# Side-chain swaps in a ferredoxin minibinder

The target is ferredoxin from Bacillales.

Target sequence: MAKYTWVDQETCIACGACGETAPDIFDYDEEGISYVILDNNSGECQVPEEFEDDLEDAHDGCPTSSIKVSEEPFGKAEKAS

Starting binder sequence: NNHNHNHRRRRFRVMILIASKLREMHEVGLAYVKKDKELVVEIFEMMFEEFMREIEEAMRENGVVISKGMIRRLYEKLIEIVLRQ

Predicted starting complex, target first:
Amino acid sequence: MAKYTWVDQETCIACGACGETAPDIFDYDEEGISYVILDNNSGECQVPEEFEDDLEDAHDGCPTSSIKVSEEPFGKAEKAS
Amino acid sequence: NNHNHNHRRRRFRVMILIASKLREMHEVGLAYVKKDKELVVEIFEMMFEEFMREIEEAMRENGVVISKGMIRRLYEKLIEIVLRQ
């Protein structure tokens, strides 16, 4: 199944765990806030299958549940909430 | 080399523990914040004291150092996010 991911940067506390868990998916801005490398945090590009296990681990480990995972691309309303 | 790889794995293990403890606090905070914000703060203070003891022990066991000030800043951001709800 296709997987998409997006970081809610308003709730990210910059703990640094996701980039250690899934270094091919997540990187950090100047303030340490996580973002998805692949699509510049738009949530619109499919995550390569080879990284899906890392994605689930990062999702499960995020302290504030800021890493979102969906089987469909993220829309504007989802990112606004 | 093997030594540097093992150190990064041990540091990673402690970082995951920190994130796990903060996640527990986040879940508890969201469960109660709408009812009683002052209670959430009191619970967080008790949970954080115990979590810091566990984190300090994990750092010793793994031979790694993660700044206590950094952990406290993460905790303070977590409180802020929860209380905003």

All structures and effects on binding described here are inferred by computation, not observed in experiments.

## Arginine in place of Leu22, valine in place of Arg23

Binder Leu22 and Arg23 both rest on target Pro63, and Arg23 hydrogen-bonds to the target backbone at Asp60 and Cys62. What happens when both change?

Result: The mutant ranks far worse than the start, which remains the working design. No reliable bound structure emerges. Lost packing and hydrogen bonds are plausible causes, but neither swap can be singled out.

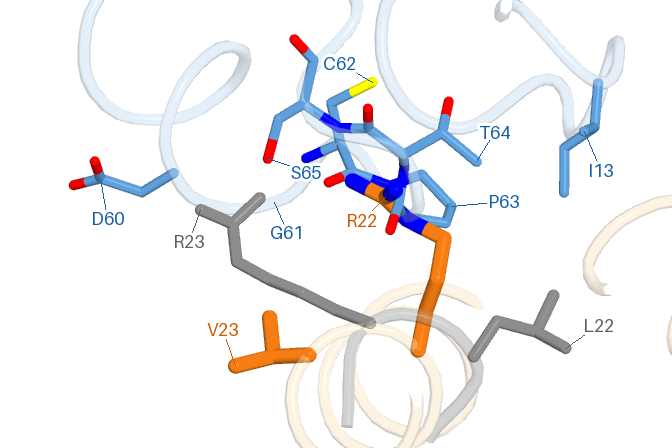
Arginine at 22 and valine at 23, overlaid on the earlier pose near target Asp60, Cys62 and Pro63, with old side chains gray, new ones orange and target residues blue. Throughout, dashed lines are the polar contacts of just the one model drawn; a bond that most other predictions lack is treated as absent in the text.

## Arginine in place of Lys77

Lys77, in the binder's third helix, lies against target Ile13. How does another positively charged residue fare?

Result: Predicted affinity is about the same, and lysine stays. Arginine keeps the Ile13 contact, probably through its similar hydrocarbon stem.

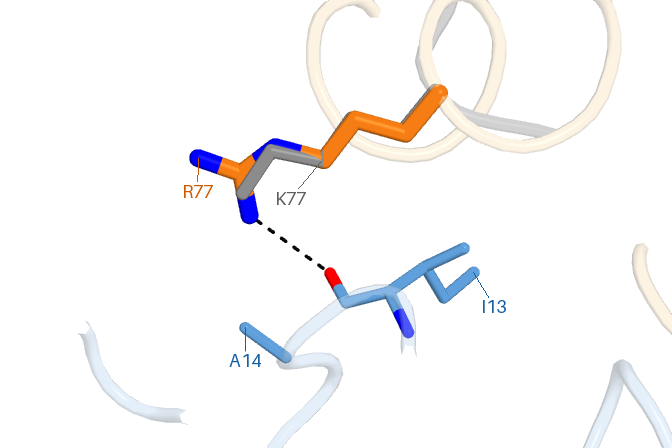
Arginine at 77, with target Ile13 and Ala14.

## Lysine in place of Arg23

Arg23, in the binder's first helix, touches target Pro63 and hydrogen-bonds to the Asp60 and Cys62 backbone. What does lysine do here?

Result: Predicted affinity increases, and Lys23 joins the working design. It keeps the Asp60 bond and Pro63 contact but loses the Cys62 bond. The contacts alone do not explain the gain.

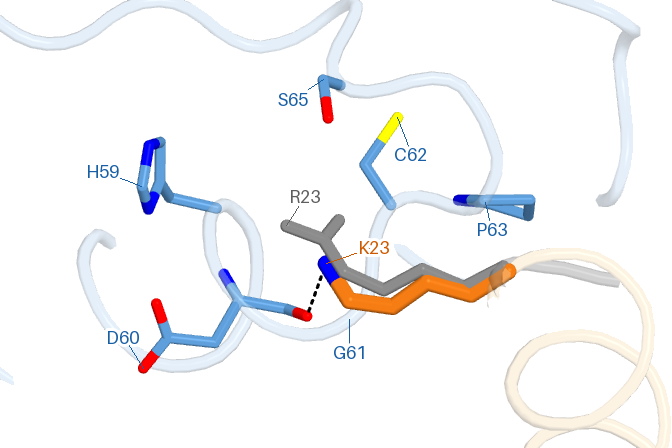
Lysine at 23, with target Asp60, Cys62 and Pro63.

## Phenylalanine in place of Met15

Met15, in the binder's first helix, only grazes target Cys15. What difference does an aromatic ring make?

Result: The modelled interaction gets much weaker, so methionine stays. Phenylalanine scarcely reaches Cys15 either, while binder Phe12 gains contact with target Thr21. The rigid ring may fit less readily than flexible methionine, though the contacts show no clear cause.

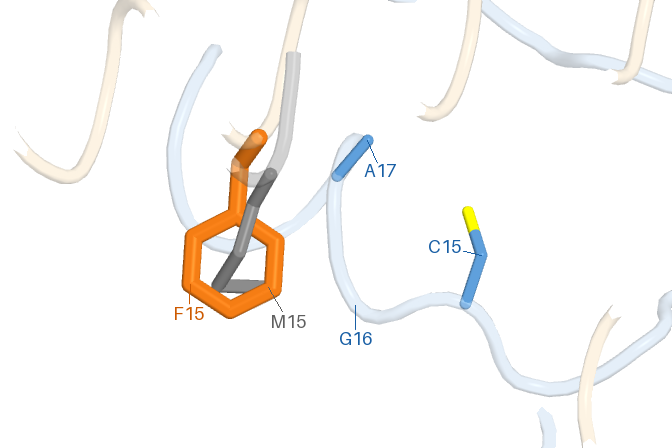
Phenylalanine at 15, with target Cys15, Gly16 and Ala17.

## Glutamine in place of Leu78

Leu78, in the binder's third helix, lightly brushes target Ile13 and Thr64. Does a polar replacement matter?

Result: The swap is predicted to be strongly deleterious and is dropped. The mutant cannot be placed on the target with confidence. Leucine may support the binder's helix packing or a nonpolar patch that glutamine disrupts.

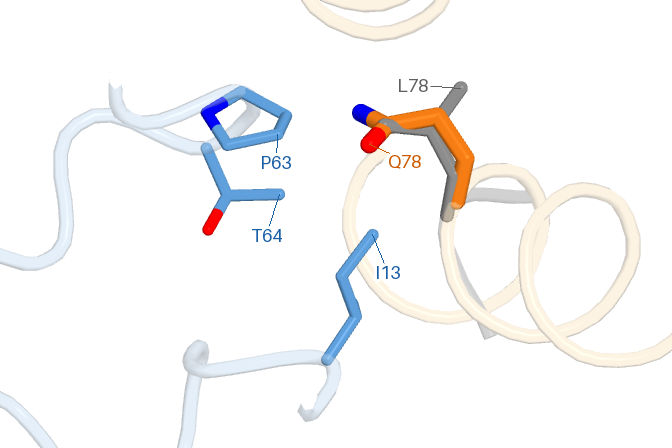
Glutamine at 78, overlaid on the earlier pose near target Ile13, Pro63 and Thr64.

## Alanine in place of Leu74

Leu74, in the binder's third helix, sits against target Ile13 and Cys15. What follows from trimming it to a methyl group?

Result: Predicted affinity increases greatly, and Ala74 enters the working design. Alanine keeps both contacts, while binder Phe12, Met15 and Leu22 gain contacts with target Thr21, Glu20 and Ile13, respectively. The smaller residue probably lets the first helix settle closer.

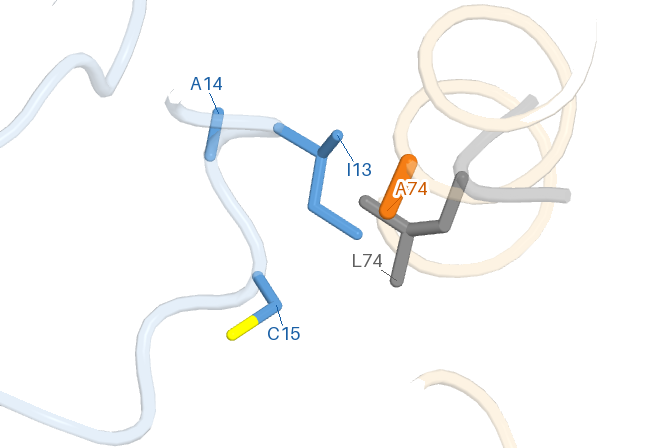
Alanine at 74, with target Ile13, Ala14 and Cys15.

## Arginine in place of Lys77, alongside Ala74

Binder Lys77 still touches target Ile13. Does arginine behave differently with alanine one helical turn away?

Result: The swap is predicted to be neutral and is not kept. Arginine meets Ile13 as lysine does.

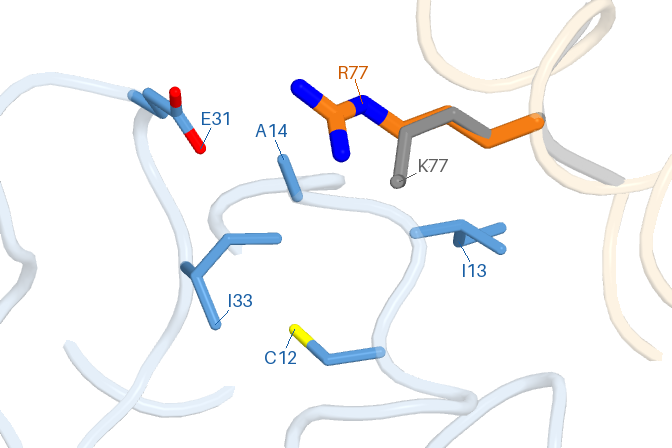
Arginine at 77, with target Ile13, Ala14 and Glu31.

## Leucine in place of both Phe12 and Ile81

Phe12, in the binder's first helix, contacts target Glu20 and Thr21, while Ile81, in its third, contacts target Thr11. How do two leucines compare?

Result: The modelled interaction gets stronger, and both swaps carry forward. Leu12 retains the ring's partners, and Leu81 reaches target Thr64 as well as Thr11. That added packing may help, but either swap could be responsible.

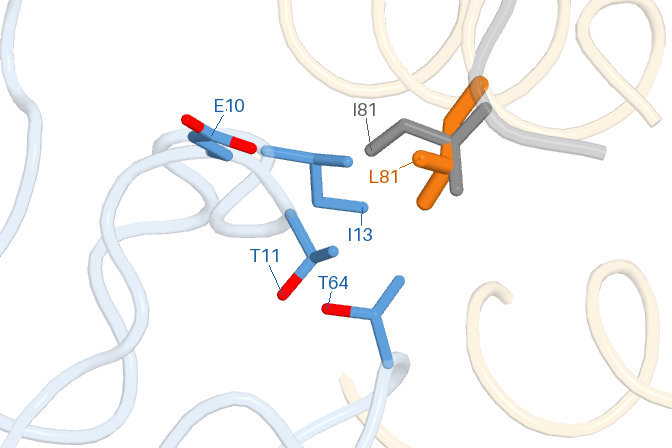
Leucine at 81, with target Thr11 and Thr64.

## Histidine in place of Lys23, leucine in place of Ala74

Binder Lys23 hydrogen-bonds to the target's Asp60 backbone and touches Pro63, while binder Ala74 meets target Ile13 and Cys15. How does this double mutant rank?

Result: It ranks far worse and is set aside. His23 bonds to the Pro63 backbone instead, and Leu74 keeps alanine's partners. Binder Arg11 loses its salt bridge to target Glu20, binder Leu22 its Ile13 contact, and binder His26 its bond to the Pro63 backbone. Given the earlier single swap at 74, leucine's bulk probably contributes, while histidine's share is unknown.

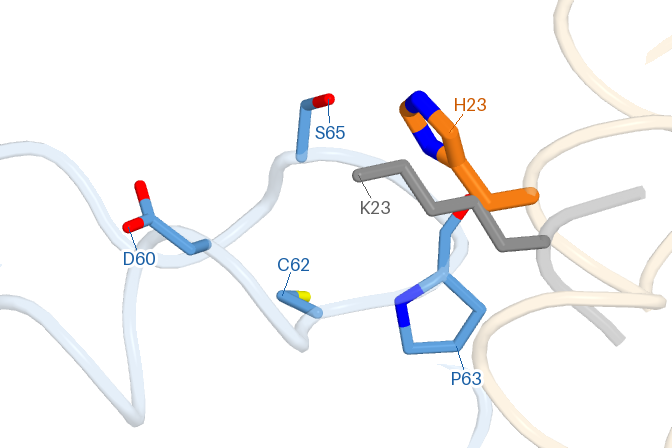
Histidine at 23, with target Asp60, Cys62 and Pro63.

## Histidine in place of Arg11

Arg11, in the binder's first helix, forms a salt bridge with target Glu20. What does a shorter, mostly uncharged side chain change?

Result: Predicted affinity holds roughly level, and arginine stays. Histidine hardly reaches Glu20, suggesting that the bridge adds little, perhaps because water competes for both charges.

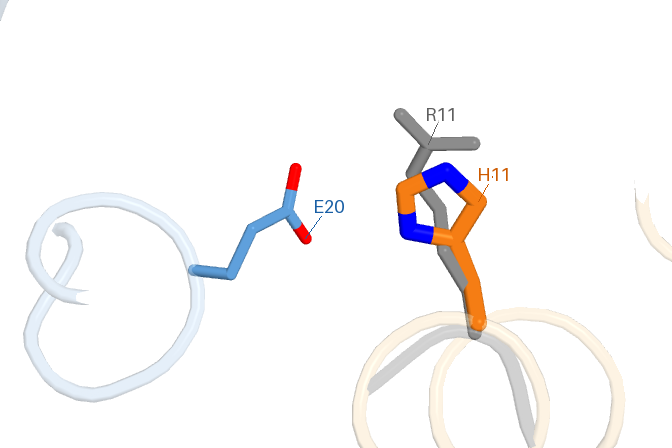
Histidine at 11, with target Glu20.

## Leucine in place of Ala19

Ala19, in the binder's first helix, rests on target Pro63. What is the effect of a larger nonpolar residue?

Result: Predicted affinity decreases sharply, so alanine remains. Leucine touches target Cys15, Ala17 and Gly61 as well as Pro63, and binder Met15 shifts from target Gly16 to Ala17. Despite the new contacts, the extra bulk probably pushes the helix out of position.

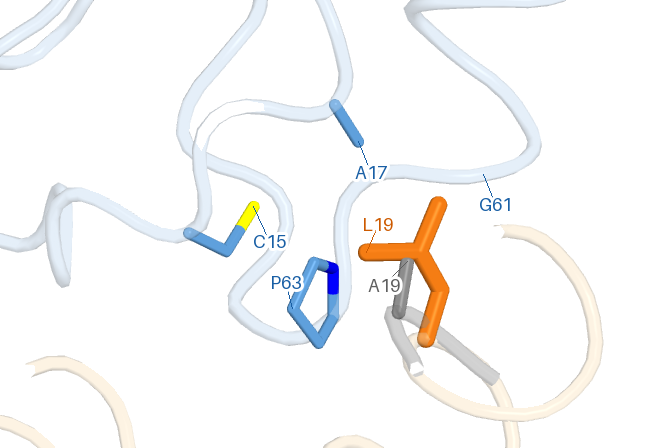
Leucine at 19, with target Cys15, Ala17, Gly61 and Pro63.

## Histidine in place of both Leu81 and Arg84

Near the end of the binder's third helix, Leu81 touches target Thr11 and Thr64, and Arg84 hydrogen-bonds to the target's Glu10 backbone. How do two histidines fare?

Result: The modelled interaction gets weaker, and neither swap is kept. His81 retains Thr11 and takes over bonding to Glu10 but loses Thr64, while His84 makes no lasting contact. Either loss might account for the decline.

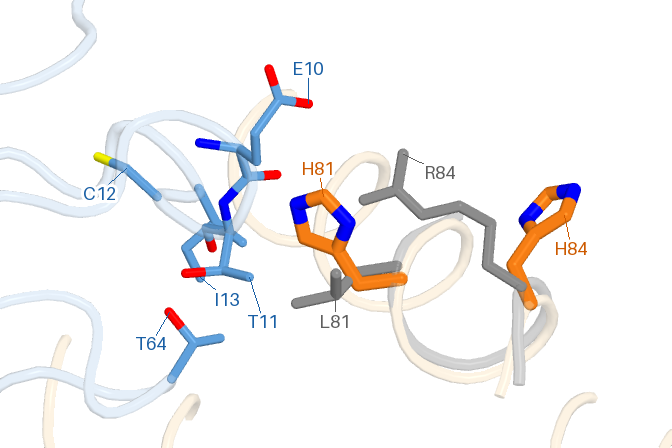
Histidines at 81 and 84, with target Glu10, Thr11 and Thr64.

## Arginine in place of Lys77, leucine in place of Ile79

Binder Lys77 now touches target Ile13 and Ala14, while Ile79, on the same binder helix, has no consistent target partner. What does changing both do?

Result: The mutant ranks about level with the working design, which stands. Arg77 keeps both contacts and adds a hydrogen bond to the target's Glu31 backbone, without evident benefit. Leu79 remains unengaged.

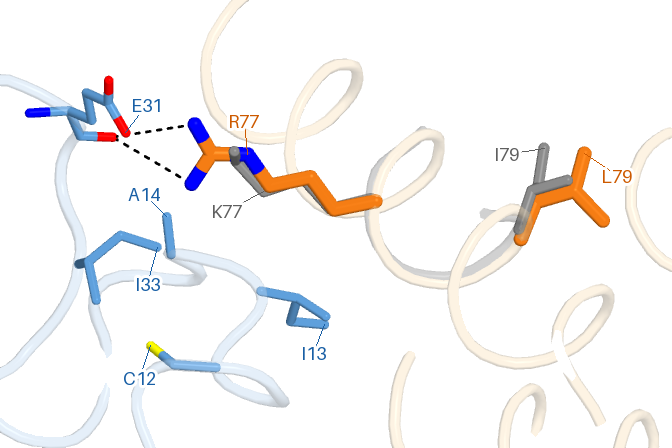
Arginine at 77 and leucine at 79, with target Ile13, Ala14 and Glu31.

## Alanine in place of Leu12, valine in place of Lys23

Binder Leu12 lies against target Glu20 and Thr21, and binder Lys23 engages target Pro63 and the Asp60 backbone. What if both are shortened?

Result: The pair is predicted to be highly deleterious and is discarded. No dependable complex emerges, as with the other mutant carrying Val23. Valine's side chain cannot donate a hydrogen bond, which may matter, but that swap is never tested alone and alanine may also cost packing.

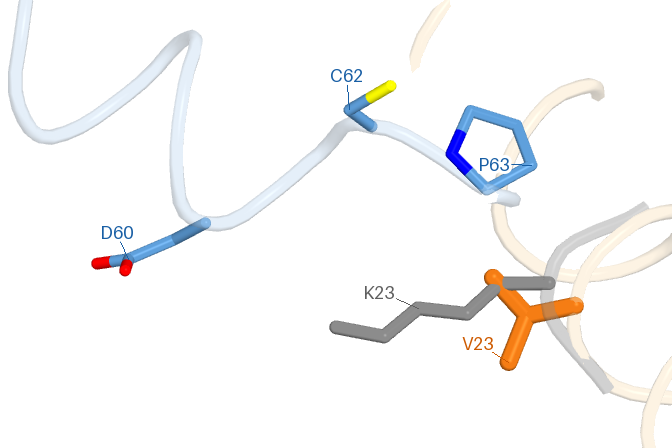
Valine at 23, with target Asp60, Cys62 and Pro63.

## Arginine in place of Lys77, alongside Leu12 and Leu81

Binder Lys77 contacts target Ile13 and Ala14. What does arginine alone do in this working design?

Result: The modelled interaction is essentially unchanged, and lysine stays. Arginine keeps Ile13, loses Ala14, and forms both a salt bridge and a backbone hydrogen bond with target Glu31. The lost packing and the cost of shedding water may offset these polar gains.

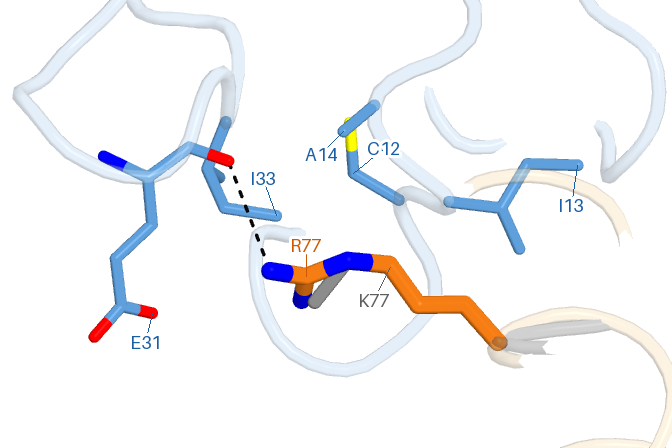
Arginine at 77, with target Ile13, Ala14 and Glu31.

## Leucine in place of Ile79

Binder Ile79 makes no persistent contact with the target. Does its branching pattern matter?

Result: The swap is predicted to be neutral and is not adopted. Leucine finds no stable target partner either, and probably fills a similar role within the binder.

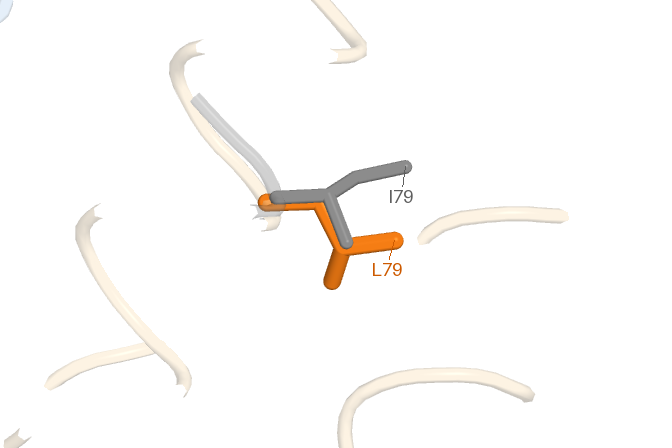
Leucine at 79, with no target residue near enough to draw.

## The best-ranked design

The last working design carries leucine in place of Phe12, lysine in place of Arg23, alanine in place of Leu74 and leucine in place of Ile81. It ranks far better than the start, and its interface is predicted with confidence.

Final sequence: NNHNHNHRRRRLRVMILIASKLKEMHEVGLAYVKKDKELVVEIFEMMFEEFMREIEEAMRENGVVISKGMIRRAYEKLIELVLRQ

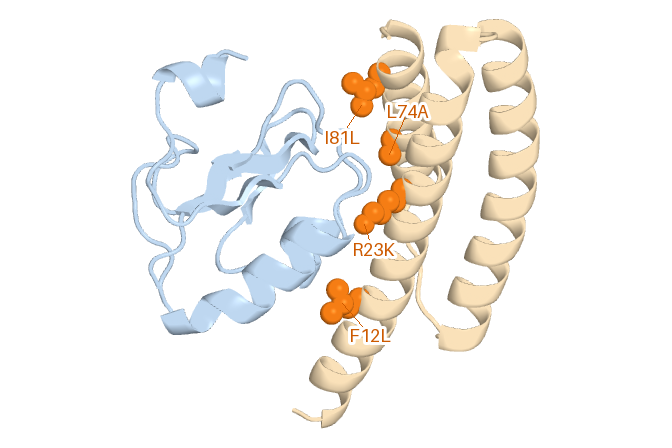
The final complex, with the target pale blue, the binder pale orange and the side chains that differ from the start as orange spheres.

## What does this target want from a binder?

The predictions favor two helices laying mostly nonpolar side chains against the target loops around Ile13, Cys15 and Pro63. Binder positions 19 and 74 do best small, with alanine ranking far above leucine at each. Around them, binder Met15, Leu22, Met70 and Leu78 supply packing, and leucines at 12 and 81 are favored as a pair.

The modelled hydrogen bonds go to the target's backbone, with binder Lys23, His26 and Arg84 reaching target Asp60, Pro63 and Glu10, respectively. Lysine is preferred over arginine at 23, while either serves at 77. Salt bridges to target Glu20 or Glu31 bring little predicted benefit.

The predictions argue against bulk at 19 or 74, phenylalanine at 15 and glutamine at 78. They also disfavor valine or histidine at 23 and histidines at 81 and 84, though that evidence comes only from double mutants.